# Fitting a minibinder to serum amyloid A

This site on serum amyloid A protein from Pancrustacea posed a problem of mixed chemistry. Its helices presented tryptophans and aliphatic side chains, bordered by polar groups and loop backbone. A binder had to cover the greasy surface without burying polar atoms unpaired.

Target sequence: MSQRAFVIIFLVWMMATLALSQNPCSAGKMWTNYNAMKAANCRNCDKYFHCQGNYEAVRNCRGILQVATATAISNLREWAQGNDTPDSAADQAANVYGRNGGNCAGRYLGAVNCKWNPRTKKCG

Starting minibinder, 68 residues: EPDLPPDVRAAYDAAMAVLVNPSTGATKDDKKELLDRLLERLEKRPGGKEYKEFFQKNVADALDAAYN

Predicted structure:
């Protein structure tokens, strides 16, 4: 095997392993908030959960790859929901706001007529 | 292996990275639900039946292996 072929195969292997890597804490935060959104089934609240999941994944987790993990999971979810719609663009804005440390409760609860109460975990 | 458009290739790589890796807070069924949504979206594209079959064979098998 030539040196160029070895280098190419190694780089492909290395890129594949990096693409499969995630921060376990960050992934857990994203999935927990996604499942909380589904369980709450609360009108006008989806943006809060998108935002909060990304916030927690980045700010409440240590290690590396927190941002990359949150981005990969949120992008896959938006692709699955239809990433060519105005609602998807708004969901991605909420994802980014959360990843950047934004105040998710301030922007995506009462301000958007979402009646979710994060303290009591009740809609209403 | 079918020729995947760039956006479908990106979705495939993301699906392998996200759905196959174990994580706390997600069950196998949670990940299967998301995969099913992806497959529905793929099938609606022109030529999407081949993409759906490719994802099913490769992503679904990897997901099962990661949890079994």
């Amino acid at each position: 095997m030539s040196q160029r072929a070895f280098v190419i195969i190694f780089l492909v292997w290395m890129m594949a392993t990096l693409a499969l890597s995630q921060n376990p804490c960050s992934a857990g935060k994203m999935w927990t908030n996604y499942n909380a959104m589904k369980a709450a089934n609360c009108r006008n609240c989806d943006k809060y959960f998108h935002c909060q999941g990304n916030y927690e994944a980045v700010r409440n987790c240590r290690g590396i790859l927190q941002v990359a993990t949150a981005t990969a999971i949120s992008n896959l979810r938006e692709w699955a929901q239809g990433n060519d719609t105005p609602d998807s663009a708004a969901d991605q804005a909420a994802n980014v706001y959360g990843r950047n440390g934004g105040n998710c409760a301030g922007r995506y609860l009462g301000a958007v007529n979402c009646k979710w109460n994060p303290r009591t975990k009740k809609c209403g | 292996e079918p020729d995947l458009p760039p956006d479908v290739r990106a979705a495939y790589d993301a699906a392998m990275a996200v759905l196959v890796n174990p994580s706390t807070g997600a069950t196998k069924d949670d990940k299967k639900e998301l995969l099913d949504r992806l497959l529905e979206r793929l099938e609606k594209r022109p030529g999407g039946k081949e993409y759906k079959e490719f994802f099913q064979k490769n992503v679904a098998d990897a997901l099962d292996a990661a949890y079994n």

Every structure and binding outcome here came from computation rather than experiment.

At the start, the binder's first helix lay against target Leu20, Ala72, Ile73, Leu76 and Trp79. A loop passed target Trp31 and Asn35, and the second helix ran from there toward target Ala80 and Asp84. Each mutant was made from the running best, and all changes were on the binder.

## Ala11→Pro/Ala17→Phe

With Ala11→Pro/Ala17→Phe, predicted affinity increased greatly over the start. Both changes sat in the first helix. Pro11 rested against target Trp79, as alanine had. Ala17 had touched target Leu20 and made a backbone hydrogen bond to Gln22; Phe17 lost that bond but spread across Leu20, Ser21, Gln22, Leu65, Ala68 and Ala72.

A ring bridging the target's loop and helix plausibly explained the gain, although neither change was tested alone. This mutant became the running best.

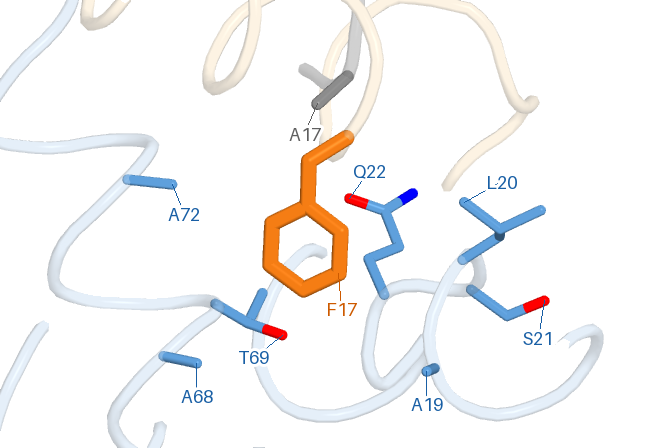
Ala17→Phe near target Leu20, Gln22, Ala68 and Ala72, with the old side chain gray, the new one orange and target residues blue. Only one of the repeated predictions is pictured each time, with dashes for its possible hydrogen bonds; a bond that most other predictions lack is treated as absent in the text.

## Ala10→Leu/Thr24→Ser

Against the running best, the modelled binding of Ala10→Leu/Thr24→Ser was judged far worse. Leu10, in the first helix, kept alanine's contact with target Trp79. In the loop, Ser24 replaced threonine's glancing contacts with a hydrogen bond to the backbone of target Pro24. However, binder Phe17 lost target Leu65 and Ala68, perhaps a greater cost than the bond could repay.

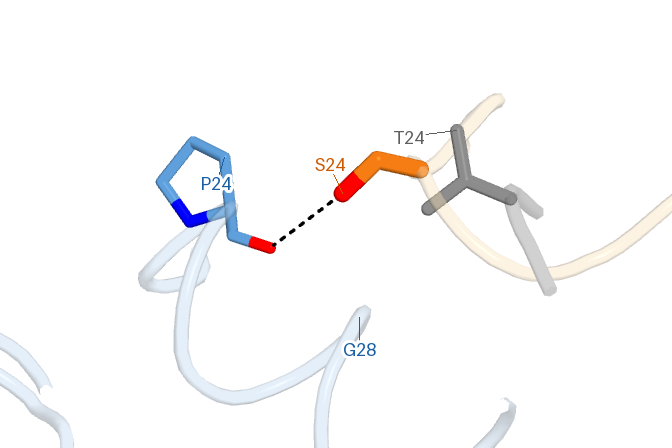
Thr24→Ser beside target Pro24 and Gly28.

## Ala10→Leu/Asn21→Asp

The prediction for Ala10→Leu/Asn21→Asp was strongly affinity-reducing. Ala10 had lain against target Trp79, while loop residue Asn21 had only grazed target Gln22. No reliable bound arrangement emerged, so contacts could not distinguish the effect of added bulk from that of added charge.

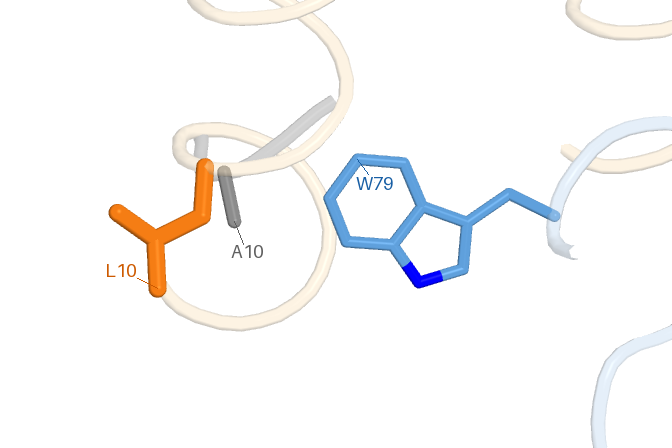
Ala10→Leu beside target Trp79, overlaid on the earlier design's pose.

## Leu38→Gln/Arg41→Pro

According to the prediction, Leu38→Gln/Arg41→Pro bound far worse than the running best. In the second helix, Leu38 had touched target Trp79, and Arg41 had hydrogen-bonded to that residue's backbone while lying along Ala80, Gln81 and Gly82. The mutant could not be placed with confidence. Glutamine probably suited the aromatic surface poorly, and proline lacked arginine's reach and may have disturbed the helix.

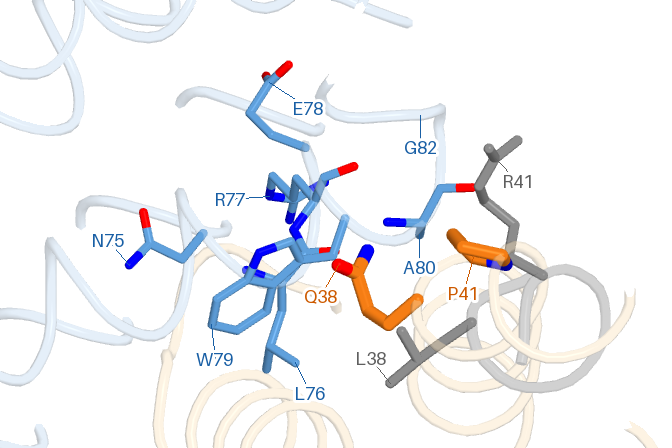
Leu38→Gln/Arg41→Pro near target Trp79, Ala80 and Gly82, overlaid on the earlier pose.

## Pro2→Ile/Phe17→Gln

Under Pro2→Ile/Phe17→Gln, interaction with the target was expected to be disfavoured. Position 2, near the binder's terminus, made no lasting contact in either form. Gln17 touched target Ser21 and hydrogen-bonded to its backbone, but gave up the ring's other partners. This suggested that a polar bond was a poor substitute for broad packing here.

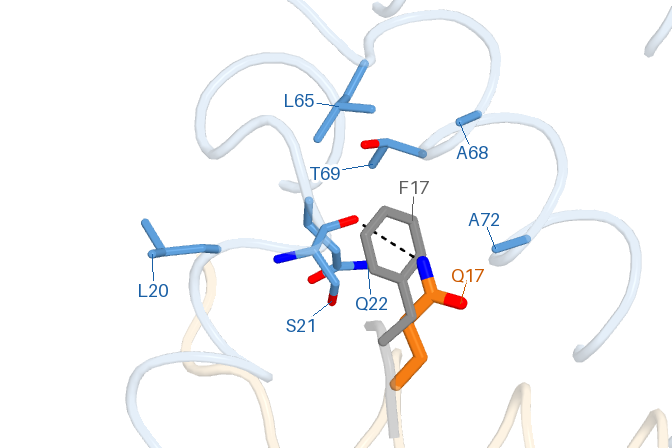
Phe17→Gln among target Leu20, Ser21, Leu65 and Ala72.

## Leu34→Phe/Arg41→Lys

Compared with the running best, Leu34→Phe/Arg41→Lys gave much weaker computed binding. Phe34, in the second helix, kept leucine's contacts with target Trp31, Leu76 and Arg77 and added target Tyr34. Lys41 retained only target Ala80, and binder Phe17 slipped off target Leu65 and Ala68. The new ring may have shifted the binder, or lysine's charge may have been insufficient without arginine's flat guanidinium group.

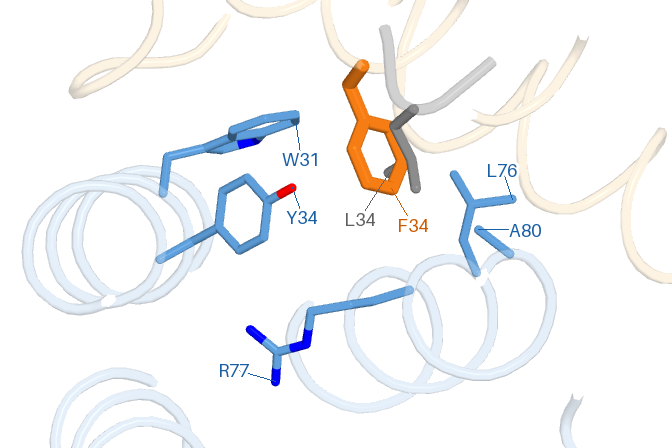
Leu34→Phe among target Trp31, Tyr34, Leu76 and Arg77.

## Ala10→Met/Pro11→Thr

With Ala10→Met/Pro11→Thr, predicted affinity decreased relative to the running best. Thr11 still met target Trp79, but Met10 lost alanine's contact with it despite being longer. Binder Ala14 left target Leu76, and Phe17 left target Leu65 and Ala68, suggesting that the first helix sat differently.

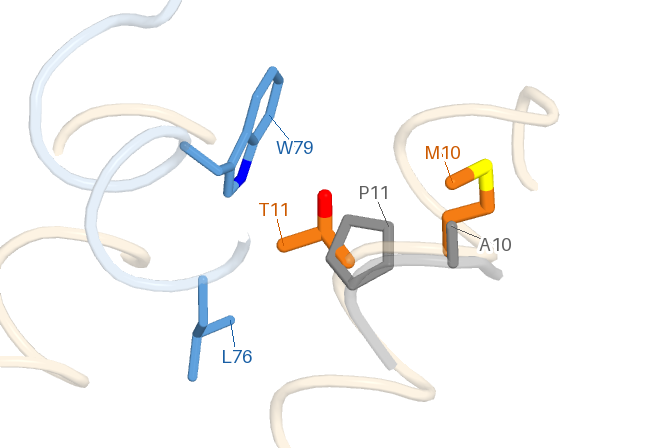
Ala10→Met/Pro11→Thr beside target Leu76 and Trp79.

## Asp30→Ile/Arg41→Asn

The modelled binding of Asp30→Ile/Arg41→Asn was judged much worse than that of the running best. In the second helix, Ile30 kept target Trp31 and reached Tyr34, but could not replace aspartate's hydrogen bond to Asn35. The shorter Asn41 bonded to the backbone of target Ala80 without reproducing arginine's packing. Either loss could have mattered, as could Phe17's departure from target Leu65 and Ala68.

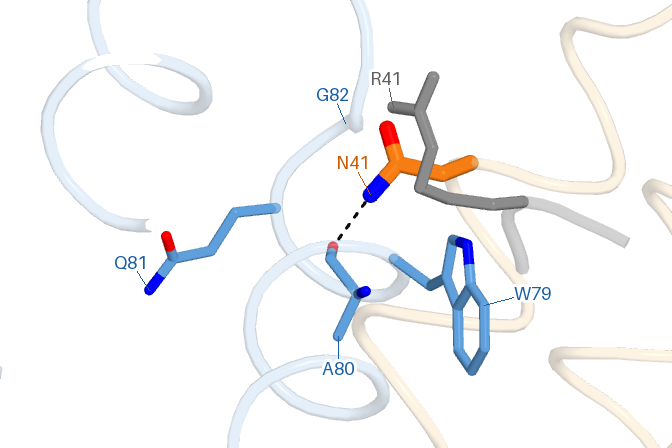
Arg41→Asn beside target Trp79, Ala80, Gln81 and Gly82.

## Val18→Ile/Leu38→Tyr

Val18→Ile/Leu38→Tyr was predicted to be affinity-reducing. Ile18, in the first helix, met the same target residues as valine: Gln22, Thr69, Ala72 and Ile73. Tyr38 kept target Trp79 and added Ala80, while binder Ala14 lost target Leu76. Extra bulk may have lifted the first helix, but the contacts offered little explanation.

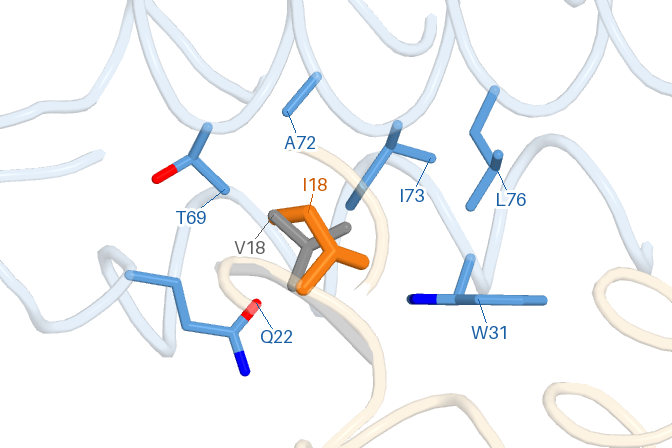
Val18→Ile among target Gln22, Thr69, Ala72 and Ile73.

## Thr24→Ser/Arg41→Asp

In the prediction, Thr24→Ser/Arg41→Asp bound far less well than the running best. It had no dependable pose. Thr24 had only brushed the target, whereas Arg41 had engaged target Trp79 through Gly82. A short, negative aspartate was probably a poor match for the backbone carbonyls there.

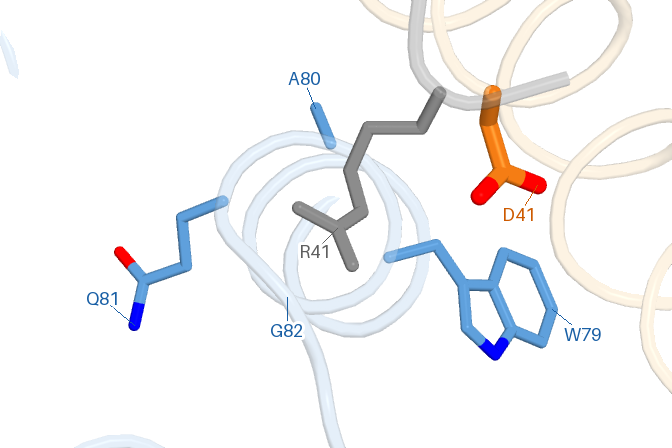
Arg41→Asp near target Trp79 through Gly82, overlaid on the earlier pose.

## Arg41→His/Leu42→Pro

Under Arg41→His/Leu42→Pro, binding was expected to be heavily disfavoured. The complex was too uncertain to assign contacts. Histidine likely could not reach as far along target Trp79 through Gly82 as arginine had. Leu42 had made no persistent target contact, but proline there could have broken the second helix.

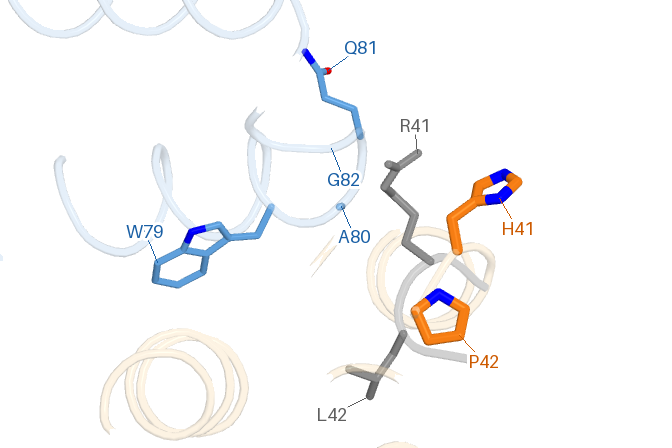
Arg41→His/Leu42→Pro near target Trp79 through Gly82.

## Ala15→Val/Asp30→Ala

Against the running best, Ala15→Val/Asp30→Ala was computed to bind much more weakly. No trustworthy placement was found. Ala15, in the first helix, had skimmed target Leu76, and branched valine may have crowded that spot. Alanine at 30 removed the carboxylate that had bonded to target Asn35 beside Trp31.

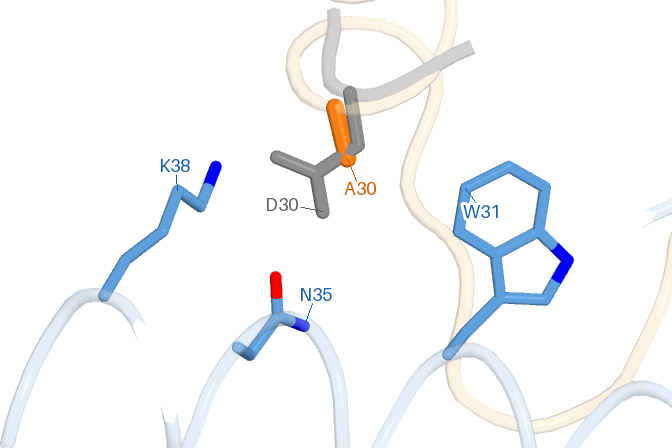
Asp30→Ala near target Trp31, Asn35 and Lys38.

## Arg37→Glu/Leu38→Glu

With Arg37→Glu/Leu38→Glu, predicted affinity fell sharply. In the second helix, Arg37 had lightly touched target Tyr34 and Ala80, and Leu38 had leaned on target Trp79. The mutant's position was unresolved, but stripping water from carboxylates against this largely nonpolar patch would probably have been costly.

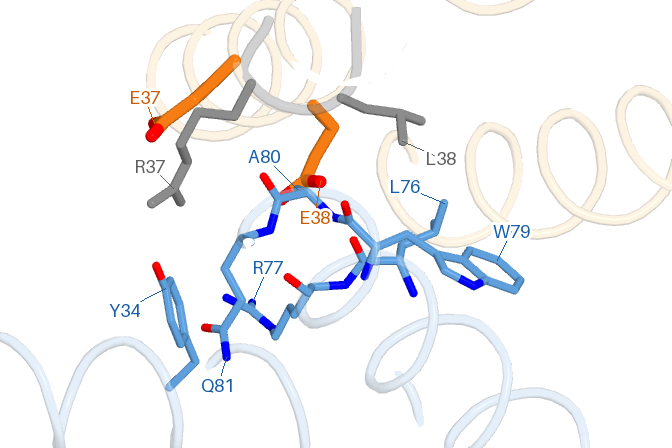
Arg37→Glu/Leu38→Glu near target Tyr34, Trp79 and Ala80, overlaid on the earlier pose.

## Thr24→Ser/Leu38→Tyr

Against the running best, the modelled binding of Thr24→Ser/Leu38→Tyr was judged better. Ser24, like threonine, only grazed target Pro24, Ala27, Gly28 and Trp31. Tyr38 extended leucine's contact with target Trp79 to Ala80, so its broader face may have helped.

Each change had already appeared in a losing mutant with a different partner, and neither could take sole credit. Both were carried forward in the new running best, alongside Pro11 and Phe17.

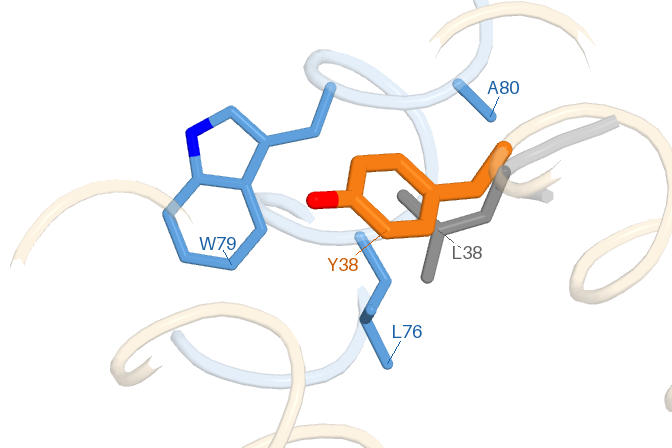
Leu38→Tyr beside target Leu76, Trp79 and Ala80.

## Phe17→Ser/Lys31→Thr

The computed effect of Phe17→Ser/Lys31→Thr was strongly affinity-reducing. No convincing complex resulted. Serine removed the ring that had spanned target Leu20 and Leu65, while threonine shortened a second-helix side chain that had rested on target Trp31. Both changes plausibly sacrificed nonpolar packing.

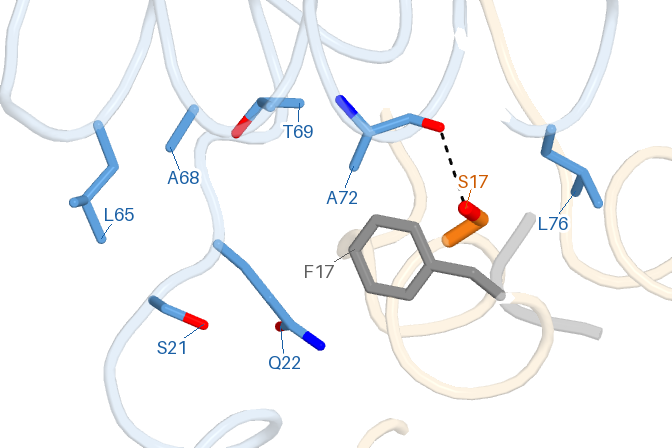
Phe17→Ser among target Gln22, Leu65, Ala68 and Ala72.

## Phe17→Gln/Ala26→Leu

According to the prediction, Phe17→Gln/Ala26→Leu bound far worse than the running best. Its bound geometry remained uncertain. Glutamine again replaced the aromatic ring, and leucine enlarged a loop residue that had sat against target Trp31. Lost packing at one position may have combined with crowding at the other.

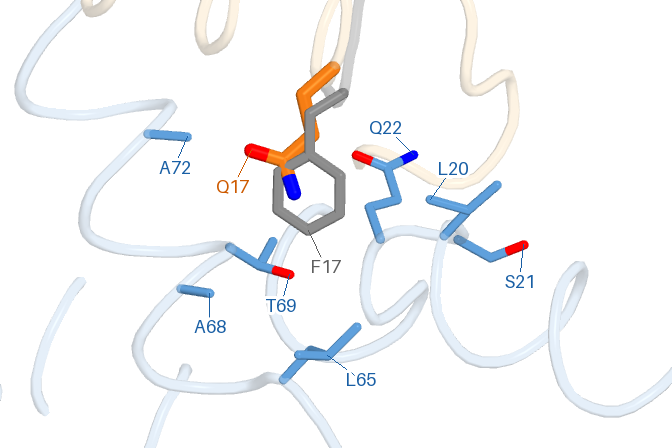
Phe17→Gln near target Leu20, Leu65 and Ala72, overlaid on the earlier pose.

## Pro11→Leu/Phe17→Ala

Under Pro11→Leu/Phe17→Ala, interaction was expected to be greatly disfavoured. This mutant also lacked a reliable pose. Alanine presumably vacated the space that Phe17 had filled, although leucine in place of Pro11, next to target Trp79, could have contributed.

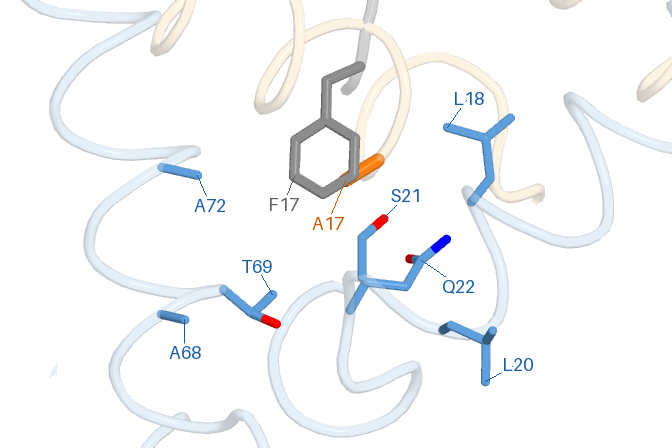
Phe17→Ala among target Leu20, Gln22, Ala68 and Ala72.

## Val18→Ser/Ser23→Trp

Compared with the running best, Val18→Ser/Ser23→Trp gave much weaker predicted binding. Ser18 kept target Ile73 and gained a backbone hydrogen bond to Gln22, but lost Thr69 and Ala72. In the loop, Trp23 traded serine's hydrogen bond to target Gln22 for packing against Ser21 and Pro24. The new peripheral contacts apparently did not make up for those lost.

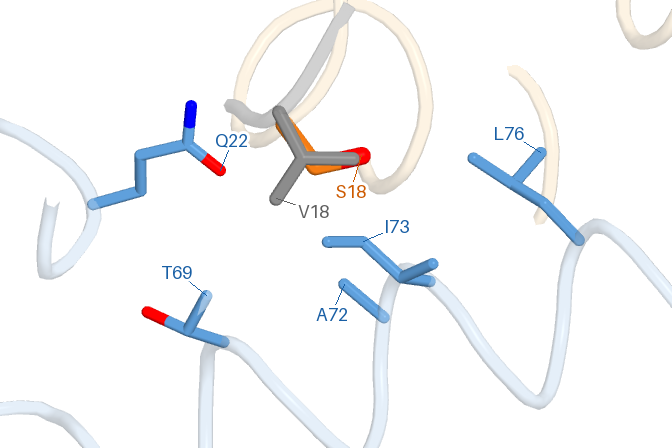
Val18→Ser among target Gln22, Thr69, Ala72 and Ile73.

## What the target asked of a binder

The best design overall was Ala11→Pro/Ala17→Phe/Thr24→Ser/Leu38→Tyr, with a confidently modelled interface and far better predicted binding than the start.

Final sequence: EPDLPPDVRAPYDAAMFVLVNPSSGATKDDKKELLDRYLERLEKRPGGKEYKEFFQKNVADALDAAYN

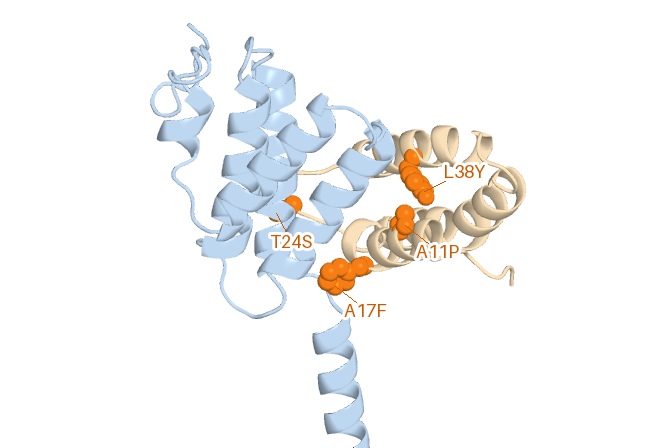
The final complex, with the target pale blue, the binder pale orange and side chains differing from the start as orange spheres.

Because changes came in pairs, preferences at single positions remained inferences. On the binder's first helix, the predictions favoured an aromatic ring at 17 between the target's loop and helix, a compact valine at 18 against target Ala72 and Ile73, and Ala10 and Pro11 beside target Trp79.

On the second helix, they favoured leucine at 34 across target Trp31 and Leu76, aspartate at 30 bonding to target Asn35, and tyrosine at 38 over target Trp79 and Ala80, at least when paired with binder Ser24. They also favoured a long arginine at 41 along target Ala80 through Gly82: every mutant replacing it fared far worse, even with lysine.

The predictions argued against small or polar residues at 17, glutamine or glutamate at 38, larger residues at 10, and proline in the second helix. New hydrogen bonds generally did not pay when established packing was lost.